Tyr82 sits in a loop of the target, an outer membrane protein beta-barrel domain-containing protein from Vibrio. With Tyr48, Tyr83 and Tyr124, it gives the site an aromatic character, alongside charged Asp46, Lys47 and Glu122 and nonpolar Ile129, Val161 and Leu164.

Target sequence: MKNRSKILVPLTFGIFSSLSAYSNETTPDQNTSYDRIYVGYQALDDKYSEYNGIKIGYTNQIPNSGFLLGGEFSYNKSTNTYYDATLVDLNFNAGFDVVSLWSESEYKIVPYIKLGFGSYKEDYGNVDISDFGISRGLGIRYLGKHGLYLDASLQKQNVDVMNLTTVDIKWTGLSLGWSF

The starting design was a 67-residue minibinder that met this site with two helices and their connecting loop.

Starting sequence: MSKEEELKKKLKKLKERYDKFFEFFFEHREEIKKEYGPGHPPPDKIYEALHAELIKILKELKELKKK

Structure prediction before any mutation:
Amino acid sequence: MKNRSKILVPLTFGIFSSLSAYSNETTPDQNTSYDRIYVGYQALDDKYSEYNGIKIGYTNQIPNSGFLLGGEFSYNKSTNTYYDATLVDLNFNAGFDVVSLWSESEYKIVPYIKLGFGSYKEDYGNVDISDFGISRGLGIRYLGKHGLYLDASLQKQNVDVMNLTTVDIKWTGLSLGWSF
Amino acid sequence: MSKEEELKKKLKKLKERYDKFFEFFFEHREEIKKEYGPGHPPPDKIYEALHAELIKILKELKELKKK
Repeated sequence: MKNRSKILVPLTFGIFSSLSAYSNETTPDQNTSYDRIYVGYQALDDKYSEYNGIKIGYTNQIPNSGFLLGGEFSYNKSTNTYYDATLVDLNFNAGFDVVSLWSESEYKIVPYIKLGFGSYKEDYGNVDISDFGISRGLGIRYLGKHGLYLDASLQKQNVDVMNLTTVDIKWTGLSLGWSF
Repeated sequence: MSKEEELKKKLKKLKERYDKFFEFFFEHREEIKKEYGPGHPPPDKIYEALHAELIKILKELKELKKK
């Protein structure tokens, strides 16, 4: 049976966000909540490859705090002269809105850490290498008043090569998109 | 089984994968030379890891023969 709490959480959170926004204008001691779904384009680089990707994510601010939790899925592909590389990543992230330390601004600047799972594949001819592994990283996210989403990140994954050795692949990333 | 025999088995398995990379990158050797310069190895992180492991195995075999 599908877990009803997964379906109900976003809907319930939306209702509470509306109430919190109203209360914020009149009662400073009210809980405020913040949640957003974002979509974006992502450019990743590793040592030899440049990736273009898409991402979708969700972020939620813990009530009465600057801490944000989130989850994100991305699909990233590189085609170069020599081979195709693909990274699919699912991560959970936790960060803090540093703007909240000095301002009640409607925008957020959120340094964060992330931990998740990555599927990495290189494809050249009738041979490919693929691995699932723990991905980990950190970044800074901007969430604008009107929905602008910007992100810069670093992440890495250990990829097993036929149980002979491992390679530690590192990506740097920039993302641009919109939050809702 | 001896340490030397273990390393030779590992080397054989590694060589099978390495030969596939070699064939592919050999066909592209002029492009690699133009883009990265003469003598540059194949620009692939997996190839780099396999090559490093190959060197490690060869060093271990060399040390065993000194004993």

All structures and changes in binding described here were computed, and none was checked by experiment.

## Step 1: K10M, P43E, E48K

Together, K10M, P43E and E48K ranked lower than the starting design. The binder's Lys10 had touched target Leu164, its loop Pro43 had rested against target Tyr48 and Tyr82, and its Glu48 had formed a salt bridge with target Lys47. Charge reversal beside Lys47 plausibly hurt, but the variant had no reliable pose, and no mutation could be singled out.

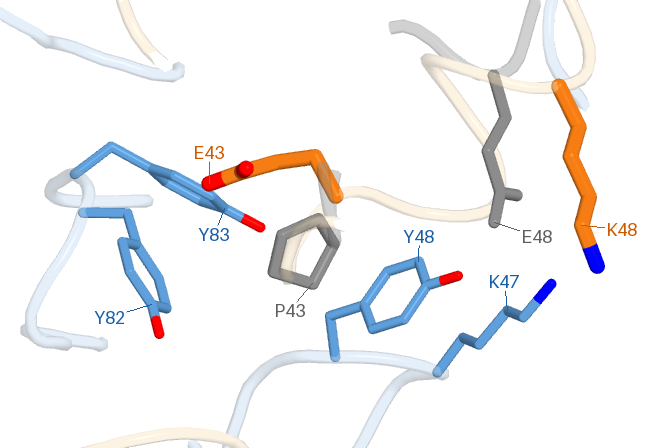
E48K and P43E overlaid on the earlier pose near target Lys47, Tyr48 and Tyr82, with old side chains gray, new ones orange and target residues blue. Only one of the repeated predictions is pictured each time, with dashes for its possible hydrogen bonds; some don't hold up in repeat predictions, and the text doesn't count them.

## Step 2: K20V, E31W, E48D

With K20V, E31W and E48D, predicted binding was reduced. In the first helix, Lys20 had contacted target Val127, while Glu31 only grazed target Tyr82. The binder's Asp48 kept its charge with less reach. The new arrangement was too uncertain to reveal a cause.

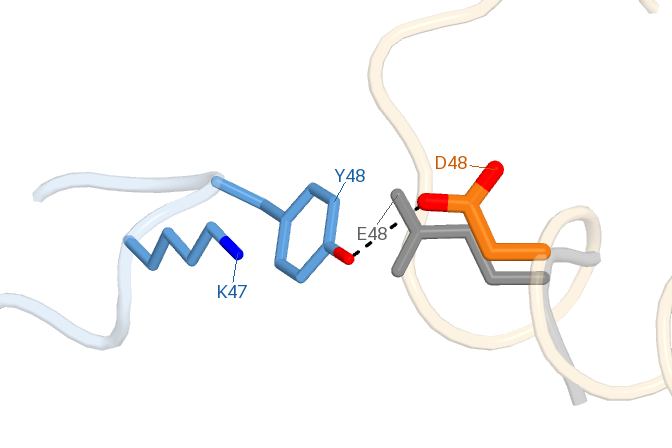
E48D beside target Lys47 and Tyr48.

## Step 3: E53Q

E53Q alone was computed to be unfavorable. Glu53, in the second helix, had lain against target Thr165. Glutamine is similar in size but neutral, so charge may have mattered, although that contact did not explain why and the variant could not be placed reliably.

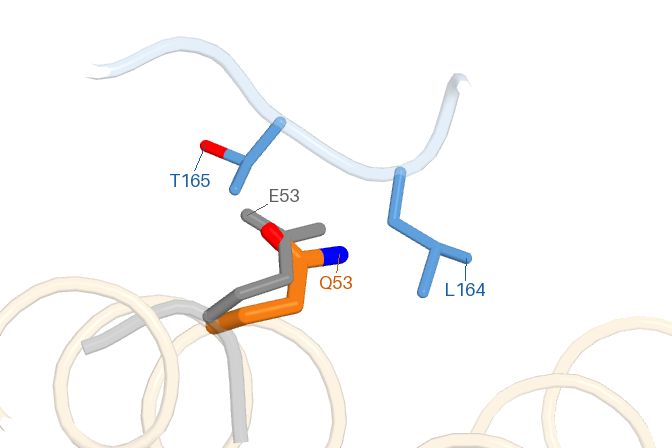
E53Q overlaid on the earlier pose near target Leu164 and Thr165.

## Step 4: R17M, P43I, E48Y

The combination of R17M, P43I and E48Y ranked lower. It replaced an arginine that leaned on target Met162, a proline that constrained the loop, and the acidic partner of target Lys47. Any of these losses could have mattered, and no trustworthy pose emerged.

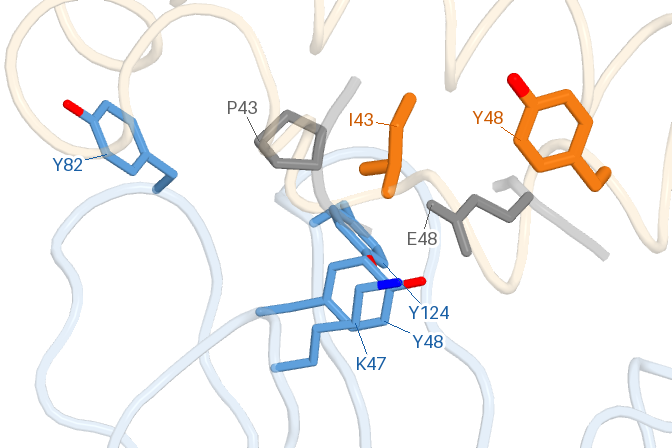
E48Y and P43I near target Lys47, Tyr48, Tyr82 and Tyr124.

## Step 5: F24R, I32M, E48Q

F24R, I32M and E48Q reduced predicted binding. In the first helix, Phe24 had packed against target Tyr82 and Tyr124, and Ile32 against Tyr82. Putting a charge among those rings may have been costly, as may neutralizing binder Glu48, but the new contacts remained uncertain.

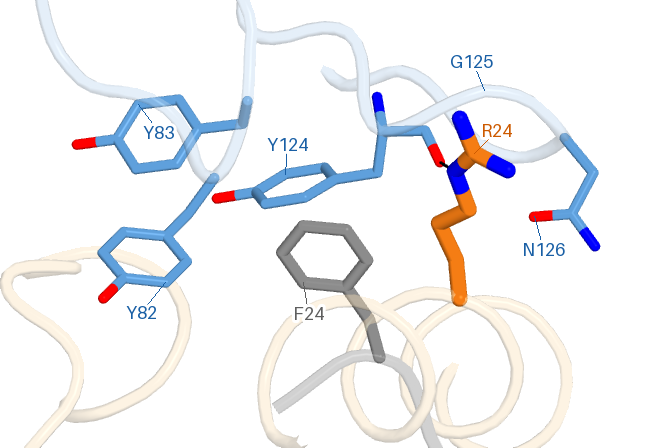
F24R near target Tyr82, Tyr83 and Tyr124.

## Step 6: R17K, F21S, Y36W

As a set, R17K, F21S and Y36W were computed to be unfavorable, leaving the start as the best design so far. Binder Phe21 had covered target Tyr124 and Ile129, and binder Tyr36 had met target Tyr48. Small, polar serine would be a poor substitute for the phenyl ring, though without a dependable pose that was only one possible cause.

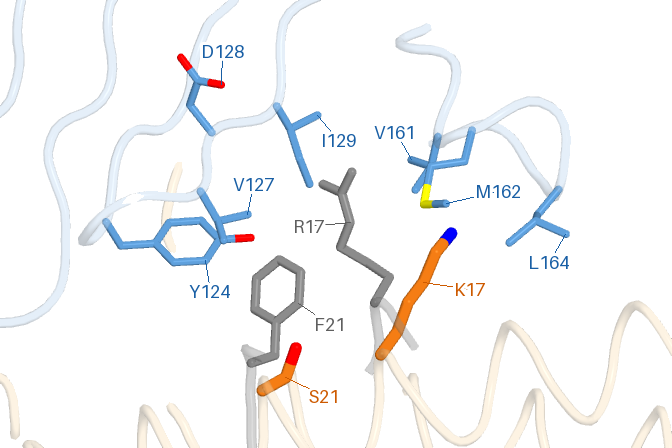
R17K and F21S overlaid on the earlier pose near target Tyr124, Ile129 and Met162.

## Step 7: K45N

K45N improved predicted binding and was carried forward. Lys45, at the start of the second helix, had formed salt bridges with target Asp46 and Glu122. Asparagine gave these up but still touched target Tyr48 and Ile169. Meanwhile, target Tyr83 gained packing from binder Phe25 and a backbone hydrogen bond with binder Pro43.

The shorter side chain may have let the binder settle closer. Salt bridges do not always repay the cost of stripping water from a charge.

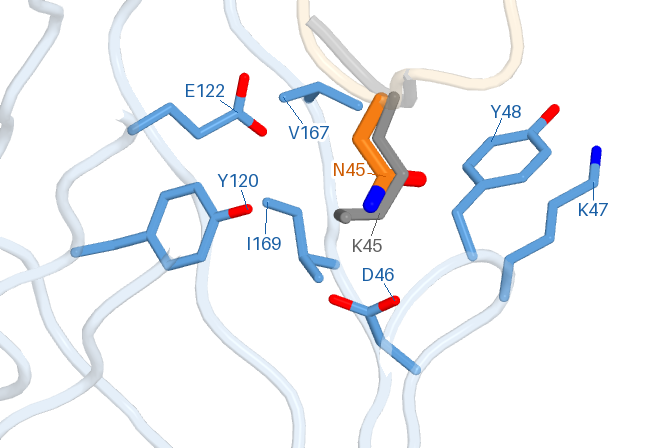
K45N among target Asp46, Tyr48, Tyr120, Glu122 and Ile169.

## Step 8: Y36T

Adding Y36T gave a design that ranked lower than K45N alone. Tyr36, late in the first helix, had rested on target Tyr48. Threonine is shorter and less suited to helices, so lost reach or stability could have been responsible. Its own contacts could not be established.

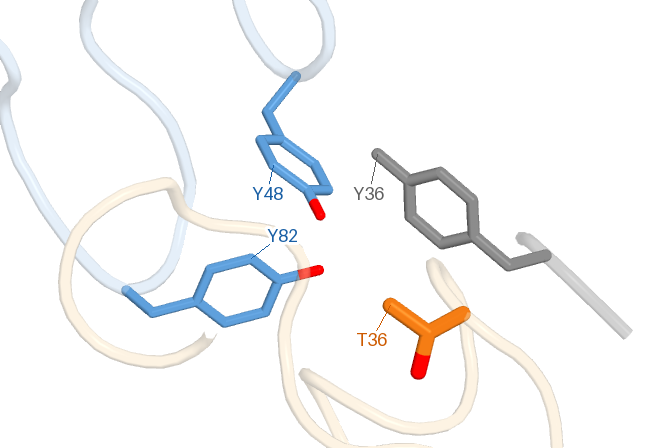
Y36T near target Tyr48 and Tyr82.

## Step 9: K13R

Predicted binding was essentially unchanged by K13R, which was not kept. Lys13 in the first helix had only brushed target Met162 and Leu164. Arginine hydrogen-bonded to the Met162 backbone and packed against Leu164, but binder Arg17 lost contact with target Ile129, perhaps offsetting the gain.

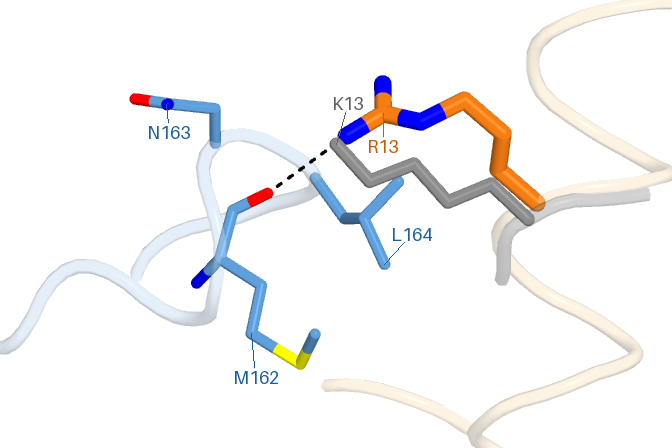
K13R beside target Met162, Asn163 and Leu164.

## Step 10: K15R, D44S, E48D

K15R, D44S and E48D ranked about level with the best design so far and were dropped. Binder position 15 had no steady target contact either way. In the loop, Ser44 replaced an acid lying close to target Glu122 and hydrogen-bonded to that glutamate. Binder Asp48 preserved the salt bridge to target Lys47 and the hydrogen bond to target Tyr48.

Relieving the charge repulsion looked helpful, but binder Phe25 lost its packing against target Tyr83, and the effects may have cancelled.

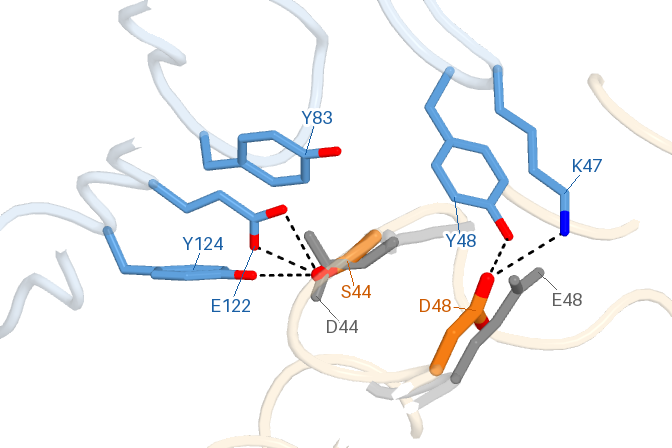
D44S and E48D near target Lys47, Tyr48, Tyr83 and Glu122.

## Step 11: F21I, H28Y, D44S

With F21I, H28Y and D44S, the design ranked far higher, and all three joined K45N in the best design so far. In the first helix, Ile21 retained the packing against target Tyr124 and Ile129, and Tyr28 lay against target Tyr82 as histidine had. Binder Ser44 again exchanged repulsion from target Glu122 for a hydrogen bond. Elsewhere, the binder's Phe24 reached target Tyr83, its Asn45 packed against target Tyr120, and its Lys13 hydrogen-bonded to the backbone of target Met162.

Because D44S had brought no net gain in different company, the helix mutations probably contributed, but none of the three was tested alone.

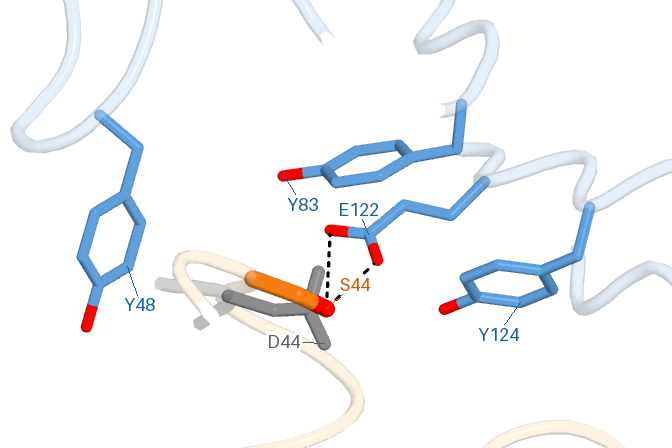
D44S near target Tyr48, Tyr83, Glu122 and Tyr124.

## Step 12: N45W, A49I, L50V

N45W, A49I and L50V, all in the second helix, greatly reduced predicted binding. Trp45 added packing against target Asp46 and Lys47 but lost asparagine's hydrogen bond to target Tyr120. Binder Ile49 reached target Val161 as well as Val167, while Val50 largely gave up leucine's hold on target Val161 and Met162.

The binder's Lys13 and Arg17 also lost their hydrogen bonds to the target backbone. Added bulk may have shifted the binder, though shortening Leu50 could also have been to blame.

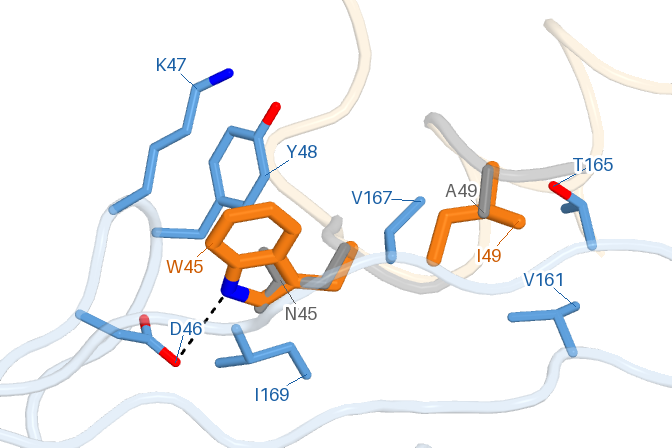
N45W and A49I near target Asp46, Lys47, Tyr48, Val161 and Val167.

## Step 13: F24E

F24E was computed to be unfavorable. Binder Phe24 had nestled among target Tyr82, Tyr83 and Tyr124. Glutamate kept only Tyr124 of these and hydrogen-bonded to target Asn126, while binder Asn45 lost its packing against target Tyr120. Neither the new bond nor packing gained elsewhere seemed to replace a ring among the tyrosines.

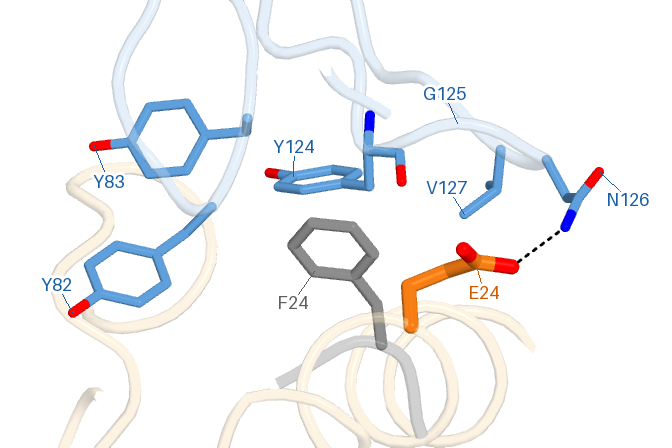
F24E near target Tyr82, Tyr83, Tyr124 and Asn126.

## Step 14: K59E

K59E left predicted binding about unchanged and was not adopted. Neither side chain at this second-helix position made steady contact with the target, which probably explained why a charge reversal was tolerated.

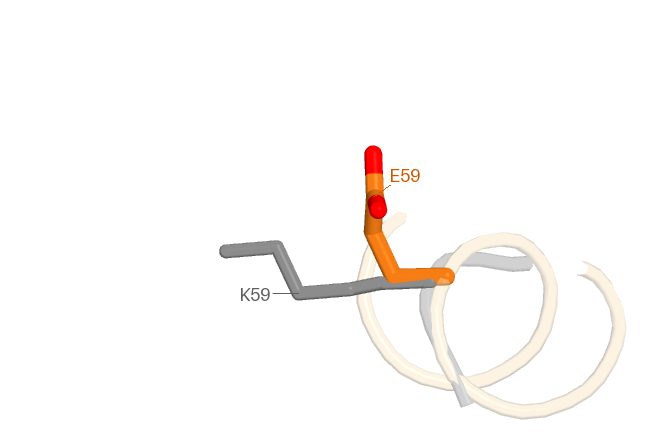
K59E, with no target residue close enough to be drawn.

## Step 15: I21R

The I21R variant ranked far lower. Arginine formed a salt bridge with target Asp128 but abandoned isoleucine's packing against target Tyr124 and Ile129. The binder's Lys13 and Arg17 lost their hydrogen bonds to the target backbone, and its Lys20 left target Val127. This patch appeared to need nonpolar cover, consistent with the earlier set containing F21S.

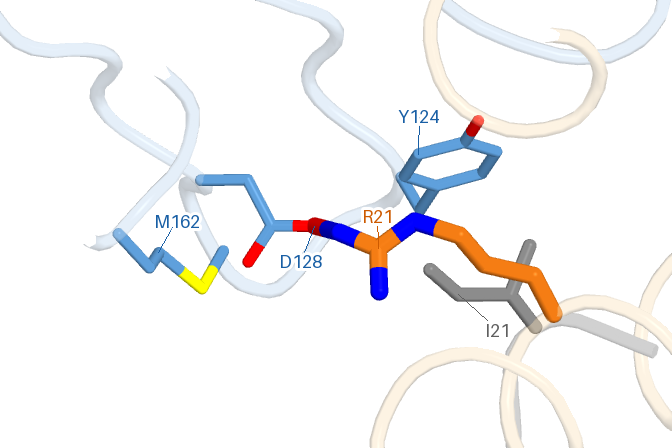
I21R near target Tyr124, Asp128 and Met162, with the old binder overlaid on the new pose.

## Step 16: S44I

S44I was computed to be strongly unfavorable. Isoleucine still touched target Tyr83 and added Tyr124, but could not supply serine's hydrogen bond to target Glu122. Binder Ile21 also came away from target Tyr124 and Ile129, suggesting that a branched, nonpolar group in the loop disturbed packing beyond its own position.

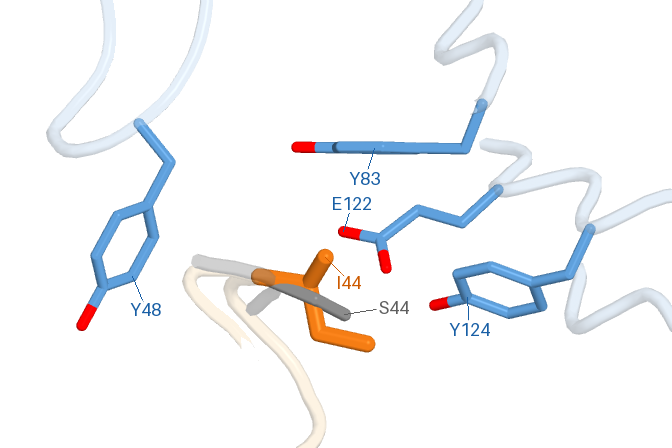
S44I near target Tyr83, Glu122 and Tyr124.

## The resulting design

The overall best came from step 11. It carried F21I, H28Y, D44S and K45N, ranked far higher than the start, and had a confidently predicted interface.

Final sequence: MSKEEELKKKLKKLKERYDKIFEFFFEYREEIKKEYGPGHPPPSNIYEALHAELIKILKELKELKKK

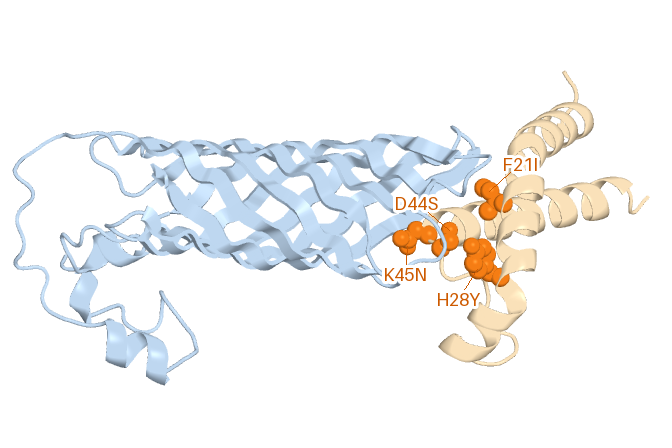
The final complex, with the target pale blue, the binder pale orange and side chains that differ from the start as orange spheres.

Against this target, the predictions favored aromatic and nonpolar cover for the tyrosines. The binder's Phe24, Phe25, Tyr28, Ile32 and Pro43 gathered around target Tyr82, Tyr83 and Tyr124, and its Ile21 spanned target Tyr124 and Ile129. Binder Leu14, Ala49 and Leu50 met target Leu164, Val167 and Val161, while binder Lys13 and Arg17 hydrogen-bonded to the target backbone.

Near target Asp46 and Glu122, the predictions favored compact, neutral hydrogen-bonding residues at binder positions 44 and 45. They also supported keeping binder Tyr36 and Glu53 and, less certainly, an acid at 48 facing target Lys47. The binder changes to avoid were charge at 21 or 24, a larger nonpolar group at 44, and added bulk at 45 and 49 combined with a shorter side chain at 50.